Client: My target is a bacterial D-glucuronyl C5-epimerase family protein, possibly one domain of it: MTQGEGTSLLVRAYDVTRNEVFLEAARRALALMLLPVDRGGVARDVPEGLVLEEVASQRENAVLNGWIFSLFGLHDFLLVRPDDAVAVALDRTLAALCRWLPRYCGPYWSNYDTQGTLASPFYHRLHIAQLSALEMTFPERAVHFANARARFERQAASRGQSLRALITKAVQKLRQPPPGILR

The starting minibinder has 68 residues: MSDIYFDALLFYRLRVYAIYDLGNGRFVVIYRALTKNDDGEEEYVYLVLDVDSDGIVYDIALFRVEKR

Predicted complex (target, then binder):
């Protein structure tokens, strides 16, 4: 689970209680998330904008579901408190996501990350749901999300592509020791 | 058998159920959503957030409990 998910949950705790401790915790969680990867955060500046990695590591690895959850953490925070720096970060990460999205679009299935990990059936369905949410939330960029969503939906509906993805994922899991269990 | 316990749609339906202040800026916040299992029966999904006032998330856990 990511700081982005924690941020969204803390915003909900604030919204119900109006206790500022939760809003400030959400702000601090966002600040930690937005630290550069070399300082323990998940933010990586790239020419295309801002990539939000799920785990801080020296090797680039942008996990798609974690990036989208982190992006919604920024969005959810802005729904309850305007903040110029958060708004800039959101715009920069949306721009990068739209440019990087093809990297997750495999020939028969979606990729979990940018390092060759195929999505499990669970994460492939999660990608579809997240892309639907992005499409609805950011209409100015919706074509990027709709195209990827439709592609992944066709892949999920194909028995041949689903079977290929299942077999490939099972092989990947056999080659990786716990706790590096694939998602 | 269902292997999906968490997705974007379930995540956004979660609402605060309980908040426990553990002291020293540490909280356990419990969220829940009503959903349906593979048999079409209603069930609650609970999410437990272990977090502090600095925004550090220590754990997130999911549980299913059938609605009674």
């Amino acid at each position: 689970m990511t700081q982005g998910e924690g941020t969204s949950l803390l915003v909900r705790a604030y919204d119900v209680t109006r206790n500022e401790v939760f809003l400030e915790a959400a702000r601090r969680a966002l600040a930690l998330m937005l630290l550069p990867v070399d300082r323990g955060g998940v933010a990586r500046d790239v020419p295309e904008g801002l990539v939000l990695e799920e785990v801080a590591s020296q090797r680039e690895n942008a996990v798609l579901n974690g990036w989208i959850f982190s992006l919604f953490g920024l969005h959810d925070f802005l729904l309850v408190r305007p903040d110029d720096a958060v708004a800039v970060a959101l715009d920069r990460t949306l721009a990068a996501l739209c440019r990087w999205l093809p990297r997750y679009c495999g020939p028969y299935w979606s990729n979990y990350d940018t390092q060759g990990t195929l999505a499990s059936p669970f994460y492939h369905r999660l990608h579809i749901a997240q892309l639907s949410a992005l499409e609805m939330t950011f209409p100015e960029r919706a074509v990027h999300f709709a195209n990827a969503r439709a592609r992944f939906e066709r892949q999920a509906a194909s028995r041949g592509q689903s079977l290929r993805a299942l077999i490939t994922k099972a092989v990947q899991k056999l080659r990786q020791p716990p706790p590096g269990i694939l998602r | 058998m269902s292997d999906i316990y968490f997705d974007a749609l379930l995540f956004y339906r979660l609402r605060v159920y309980a908040i426990y202040d553990l002291g020293n800026g540490r909280f356990v916040v419990i969220y829940r959503a009503l959903t349906k299992n593979d048999d079409g029966e209603e069930e609650y999904v609970y999410l437990v957030l272990d977090v502090d006032s600095d925004g550090i998330v220590y754990d997130i856990a999911l549980f299913r409990v059938e609605k009674r």

How does it sit?

Consultant: The structures and binding outcomes here are all computed, not measured. The binder's first helix and following loop lie against target Phe69, Phe72, Phe122 and Ala129, and the loop's backbone hydrogen-bonds to target Arg12. Its strands cover target Leu9, Leu10, Val16, Val21 and Phe22, while binder Asp54 forms a salt bridge with target Arg28.

Client: Binder Tyr12, in that loop, rests on target Phe72. What does Y12D do?

Consultant: Predicted binding is stronger, and this variant becomes the baseline. Asp12 forms a salt bridge with target Arg12, and the pose shifts, bringing binder Tyr5 and Phe6 onto the target. Both the charge pairing and the reseated helix may contribute.

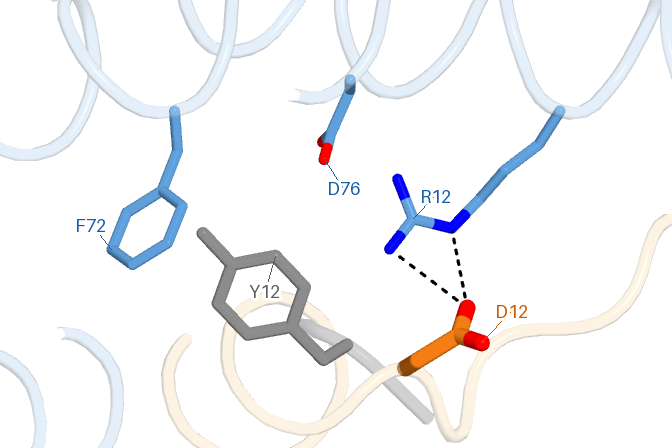
Y12D, with the old side chain gray, the new one orange, and target Arg12, Phe72 and Asp76 blue. Here and below, any dashes link polar atoms that lie close in one sampled model; the text goes by what most predictions agree on, which may be fewer bonds.

Client: And Y31F? Binder Tyr31, on the second strand, touches target Leu9 and hydrogen-bonds to its backbone.

Consultant: The modelled interaction gets weaker. Phe31 still meets that leucine but has no hydroxyl to donate a hydrogen bond, which probably explains the loss.

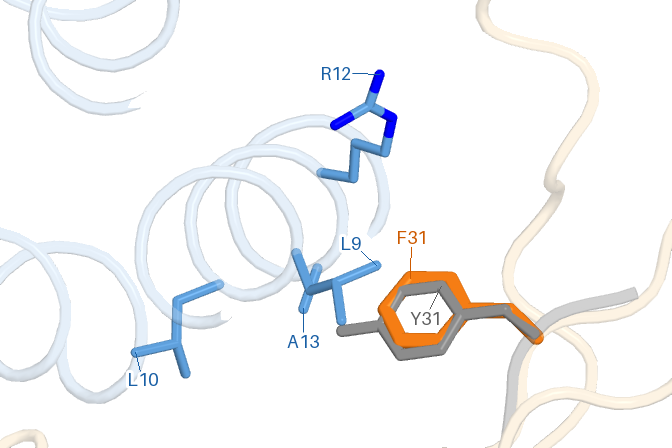
Y31F beside target Leu9, Leu10, Arg12 and Ala13.

Client: In the helix, binder Tyr5 lies against target Glu5 and hydrogen-bonds to it. How does Y5F fare?

Consultant: It weakens predicted binding. Phe5 has no lasting contact with the target, suggesting that in this pose the hydroxyl holds the ring against the glutamate.

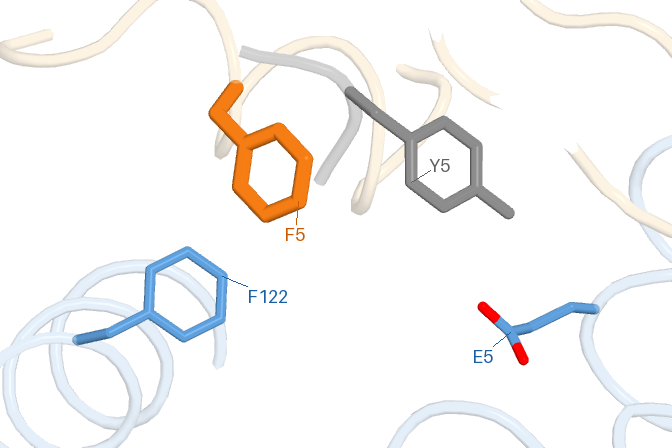
Y5F with target Glu5 and Phe122.

Client: What about L10A? Binder Leu10, in the loop, sits among target Phe69, Phe72, Ala129, Gln130 and Ala133.

Consultant: Predicted binding is weaker. Ala10 keeps no stable hold there, and binder Tyr5 loses its hydrogen bond. A methyl group is probably too short to fill this largely nonpolar patch.

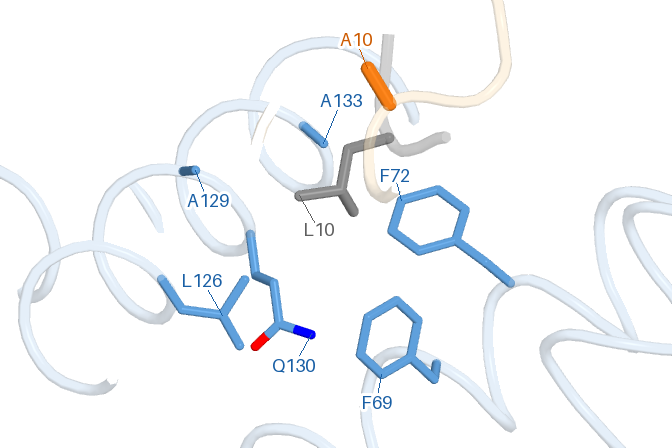
L10A with target Phe69, Phe72, Ala129, Gln130 and Ala133.

Client: Binder Leu9, at the helix's end, contacts target Glu5, Leu9 and Phe69, with a backbone hydrogen bond to target Arg12. What happens with L9A?

Consultant: The modelled interaction gets much weaker. Ala9 retains neither the packing nor the hydrogen bond, and neighboring contacts rearrange. The leucine's bulk likely seats this segment so that its backbone can reach the arginine.

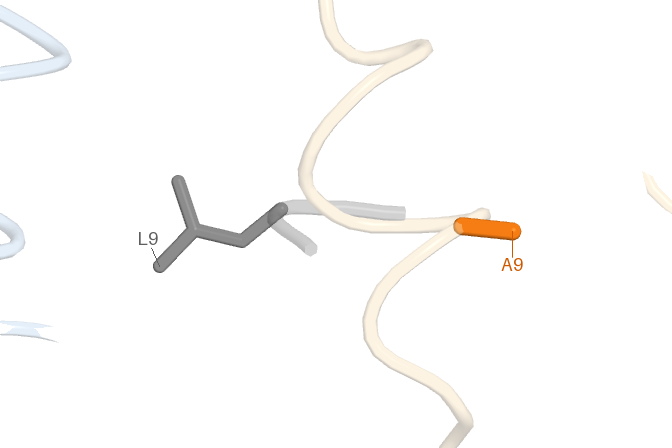
L9A, with the old binder overlaid on the new pose.

Client: On the second strand, binder Phe27 leans on target Val21 and Phe22. What of F27Y?

Consultant: Here predicted binding is weaker. Tyr27 keeps both partners, so the local contacts don't explain it. Some are lost elsewhere, including binder Leu9's backbone bond to target Arg12.

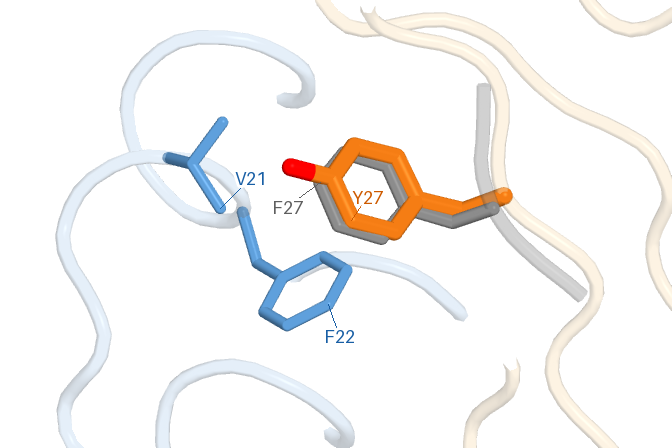
F27Y beside target Val21 and Phe22.

Client: Binder Val16, on the first strand, touches the target's own Val16. How does V16P compare?

Consultant: The modelled interaction gets stronger, making Y12D+V16P the baseline. Pro16 meets both target Arg12 and Val16. The pose shifts too: binder Tyr5 trades its bond to target Glu5 for packing against target Phe122 and Leu126. Proline restricts the backbone and may steady the preceding loop, though the repacking could matter as much.

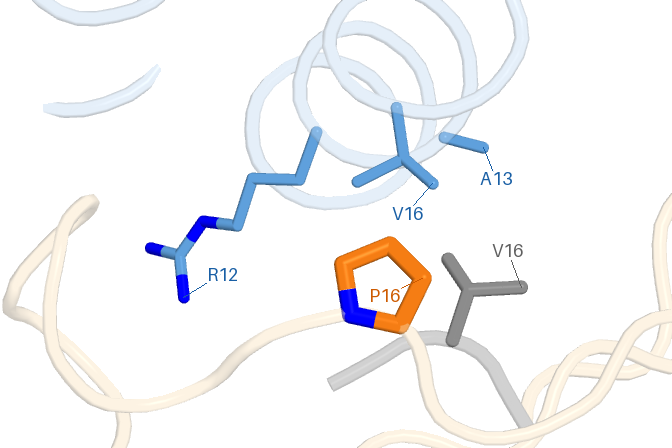
V16P with target Arg12, Ala13 and Val16.

Client: Binder Phe6, in the helix, now covers target Ala129, Ser132, Ala133 and Met136. What does F6A give?

Consultant: Much weaker predicted binding. Ala6 only grazes target Leu126 and Ala129, and binder Tyr5 loses its packing. The small target side chains here probably leave room that takes a large ring to fill.

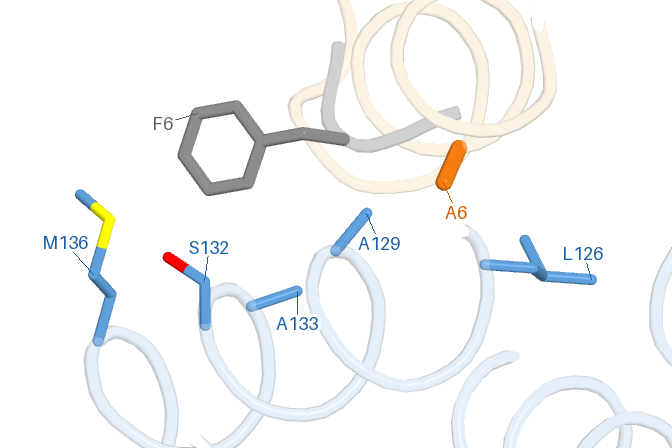
F6A with target Leu126, Ala129, Ser132, Ala133 and Met136.

Client: And Y5F on this baseline, where binder Tyr5 rests on target Phe122 and Leu126?

Consultant: Predicted binding is far weaker. The pose shifts, Phe5 moves to target Glu5 and Phe69, and binder Phe6 leaves target Ser132, Ala133 and Met136. Tyrosine is preferred on both baselines, although here it has no evident hydrogen bond to the target to explain why.

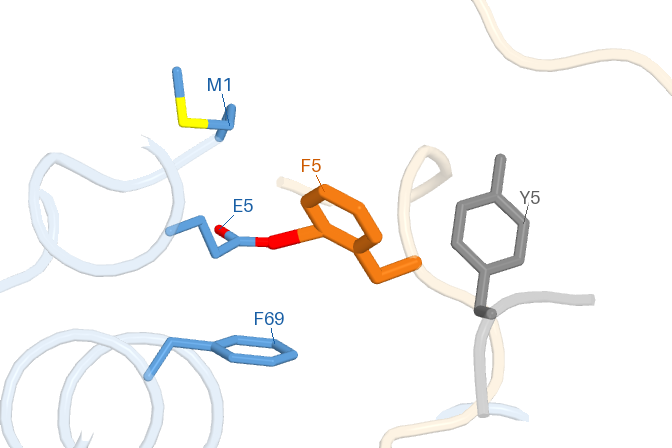
Y5F with target Met1, Glu5 and Phe69, the old binder overlaid on the new pose.

Client: What about P16Y, where binder Pro16 sits against target Arg12 and Val16?

Consultant: The modelled interaction gets far weaker. The binder cannot be placed reliably, so there are no new contacts to interpret. Tyrosine may be too bulky here, or proline's rigidity may be missed.

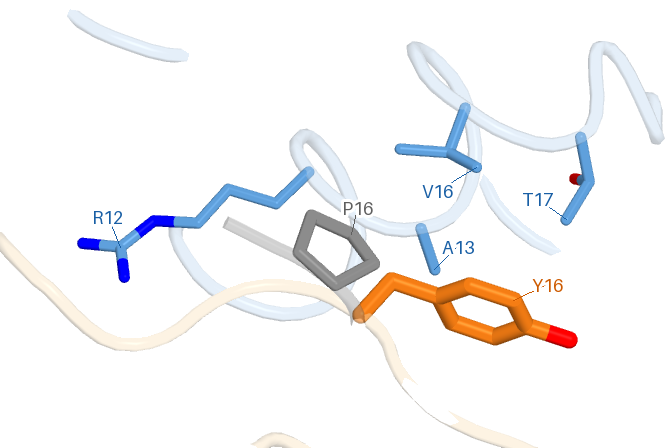
P16Y with target Arg12, Ala13, Val16 and Thr17.

Client: Binder Asp3, early in the helix, has no regular partner on the target. Does D3P matter?

Consultant: Predicted binding is about the same, so the baseline stays. Pro3 also stays clear of the target, and a helix's first turn often tolerates proline, which may be why it costs nothing apparent.

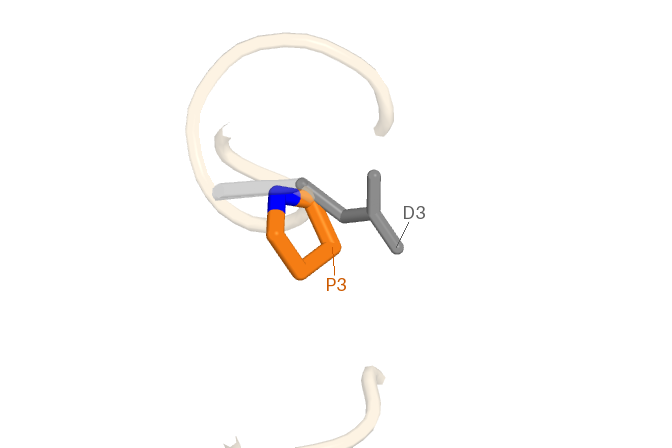
D3P, with no target residue near enough to draw.

Client: In the loop, binder Phe11 lies among target Val11, Arg12, Asp15, Asp76, Leu79 and Val80. How does F11Q do?

Consultant: It makes the modelled interaction much weaker. Gln11 finds no lasting partner, and the helix's contacts rearrange. Despite the nearby charges, this pocket seems to need a broad nonpolar surface against its valines and leucine, which a flexible, polar glutamine lacks.

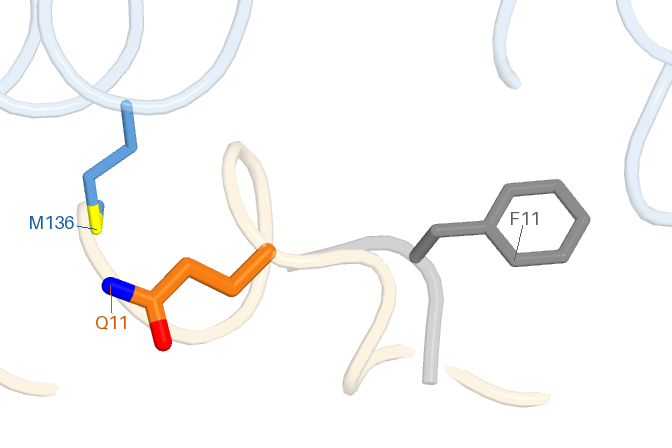
F11Q with target Met136, the old binder overlaid on the new pose.

Client: Binder Phe27 still touches target Val21 and Phe22. What does F27Y do with binder Pro16 present?

Consultant: Predicted binding is essentially unchanged, and the baseline keeps phenylalanine. Tyr27 makes the same contacts, so the hydroxyl appears to add nothing useful on either baseline.

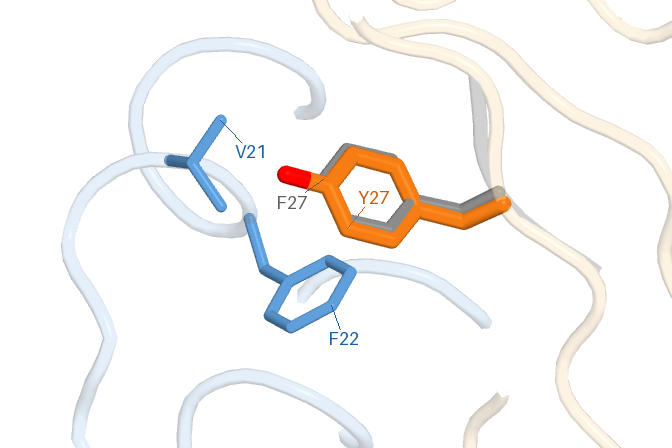
F27Y with target Val21 and Phe22.

Client: Binder Leu14, in the loop, hydrogen-bonds through its backbone to target Arg12. And L14E?

Consultant: The modelled interaction gets much weaker. The binder takes a different pose, in which Glu14 has no stable target contact. A nearby arginine does not guarantee a salt bridge, and the leucine may help shape the loop that presents the backbone.

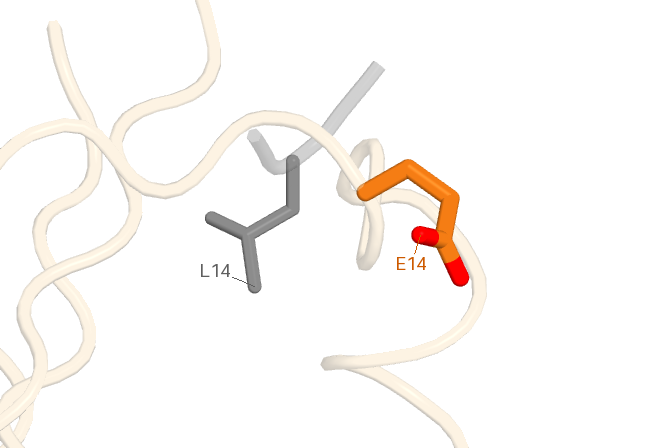
L14E, with the old binder superimposed on the new pose.

Client: What about A61T? Binder Ala61, on the fourth strand, makes no persistent target contact.

Consultant: The modelled interaction holds about level, and the change is not kept. Threonine generally suits strands, but Thr61 doesn't engage the target either, so it probably has little to offer.

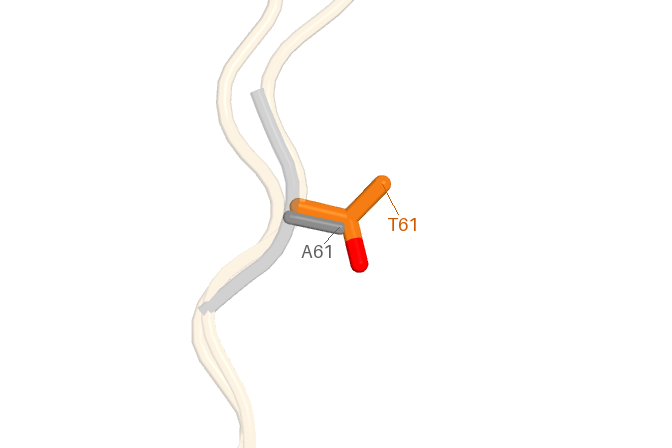
A61T, with no target residue within drawing range.

Client: Returning to binder Phe6, on target Ala129, Ser132, Ala133 and Met136, what does F6Y do?

Consultant: Predicted binding is far weaker. The pose shifts, and Tyr6 lands on target Phe122 and Leu126, which binder Tyr5 gives up. The original, mostly nonpolar site may have no room or partner for a hydroxyl. Together with F6A, this suggests that both size and polarity matter.

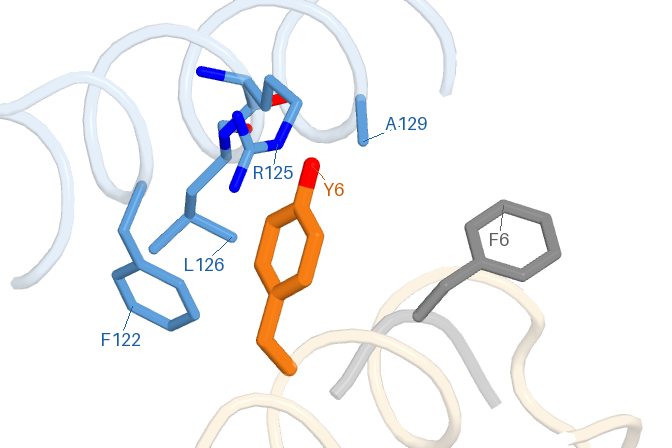
F6Y with target Phe122, Arg125, Leu126 and Ala129, the old binder overlaid on the new pose.

Client: Which design comes out best overall?

Consultant: Y12D+V16P, with a confidently modelled interface and far stronger predicted binding than the start: MSDIYFDALLFDRLRPYAIYDLGNGRFVVIYRALTKNDDGEEEYVYLVLDVDSDGIVYDIALFRVEKR

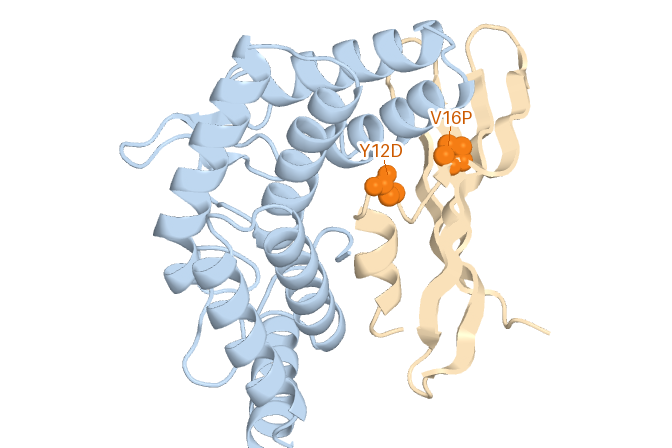
The final complex, with the target pale blue, the binder pale orange, and the Y12D+V16P side chains as orange spheres.

Client: So what does this target want from a binder?

Consultant: The predictions favor a helix and loop with large, mostly nonpolar side chains. Binder Tyr5 covers target Phe122 and Leu126, binder Phe6, Leu9 and Leu10 gather around target Ala133, and binder Phe11 fills the pocket by target Leu79 and Val80. Target Arg12 is held by the backbones of binder Ala8, Leu9 and Leu14, with Pro16 alongside. Aspartate is preferred to tyrosine at binder position 12, although its salt bridge is absent from the final contacts.

On the strands, they favor binder Tyr31 for its hydrogen bond to target Leu9, and binder Phe27 against target Val21 and Phe22. Binder Arg15 and Asp54 pair with target Asp15 and Arg28, though no variant tests them.

They argue against trimming binder Phe6, Leu9 or Leu10 to alanine, removing the hydroxyl from Tyr5 or Tyr31, putting tyrosine at position 6 or 16, or giving Phe11 or Leu14 a polar replacement.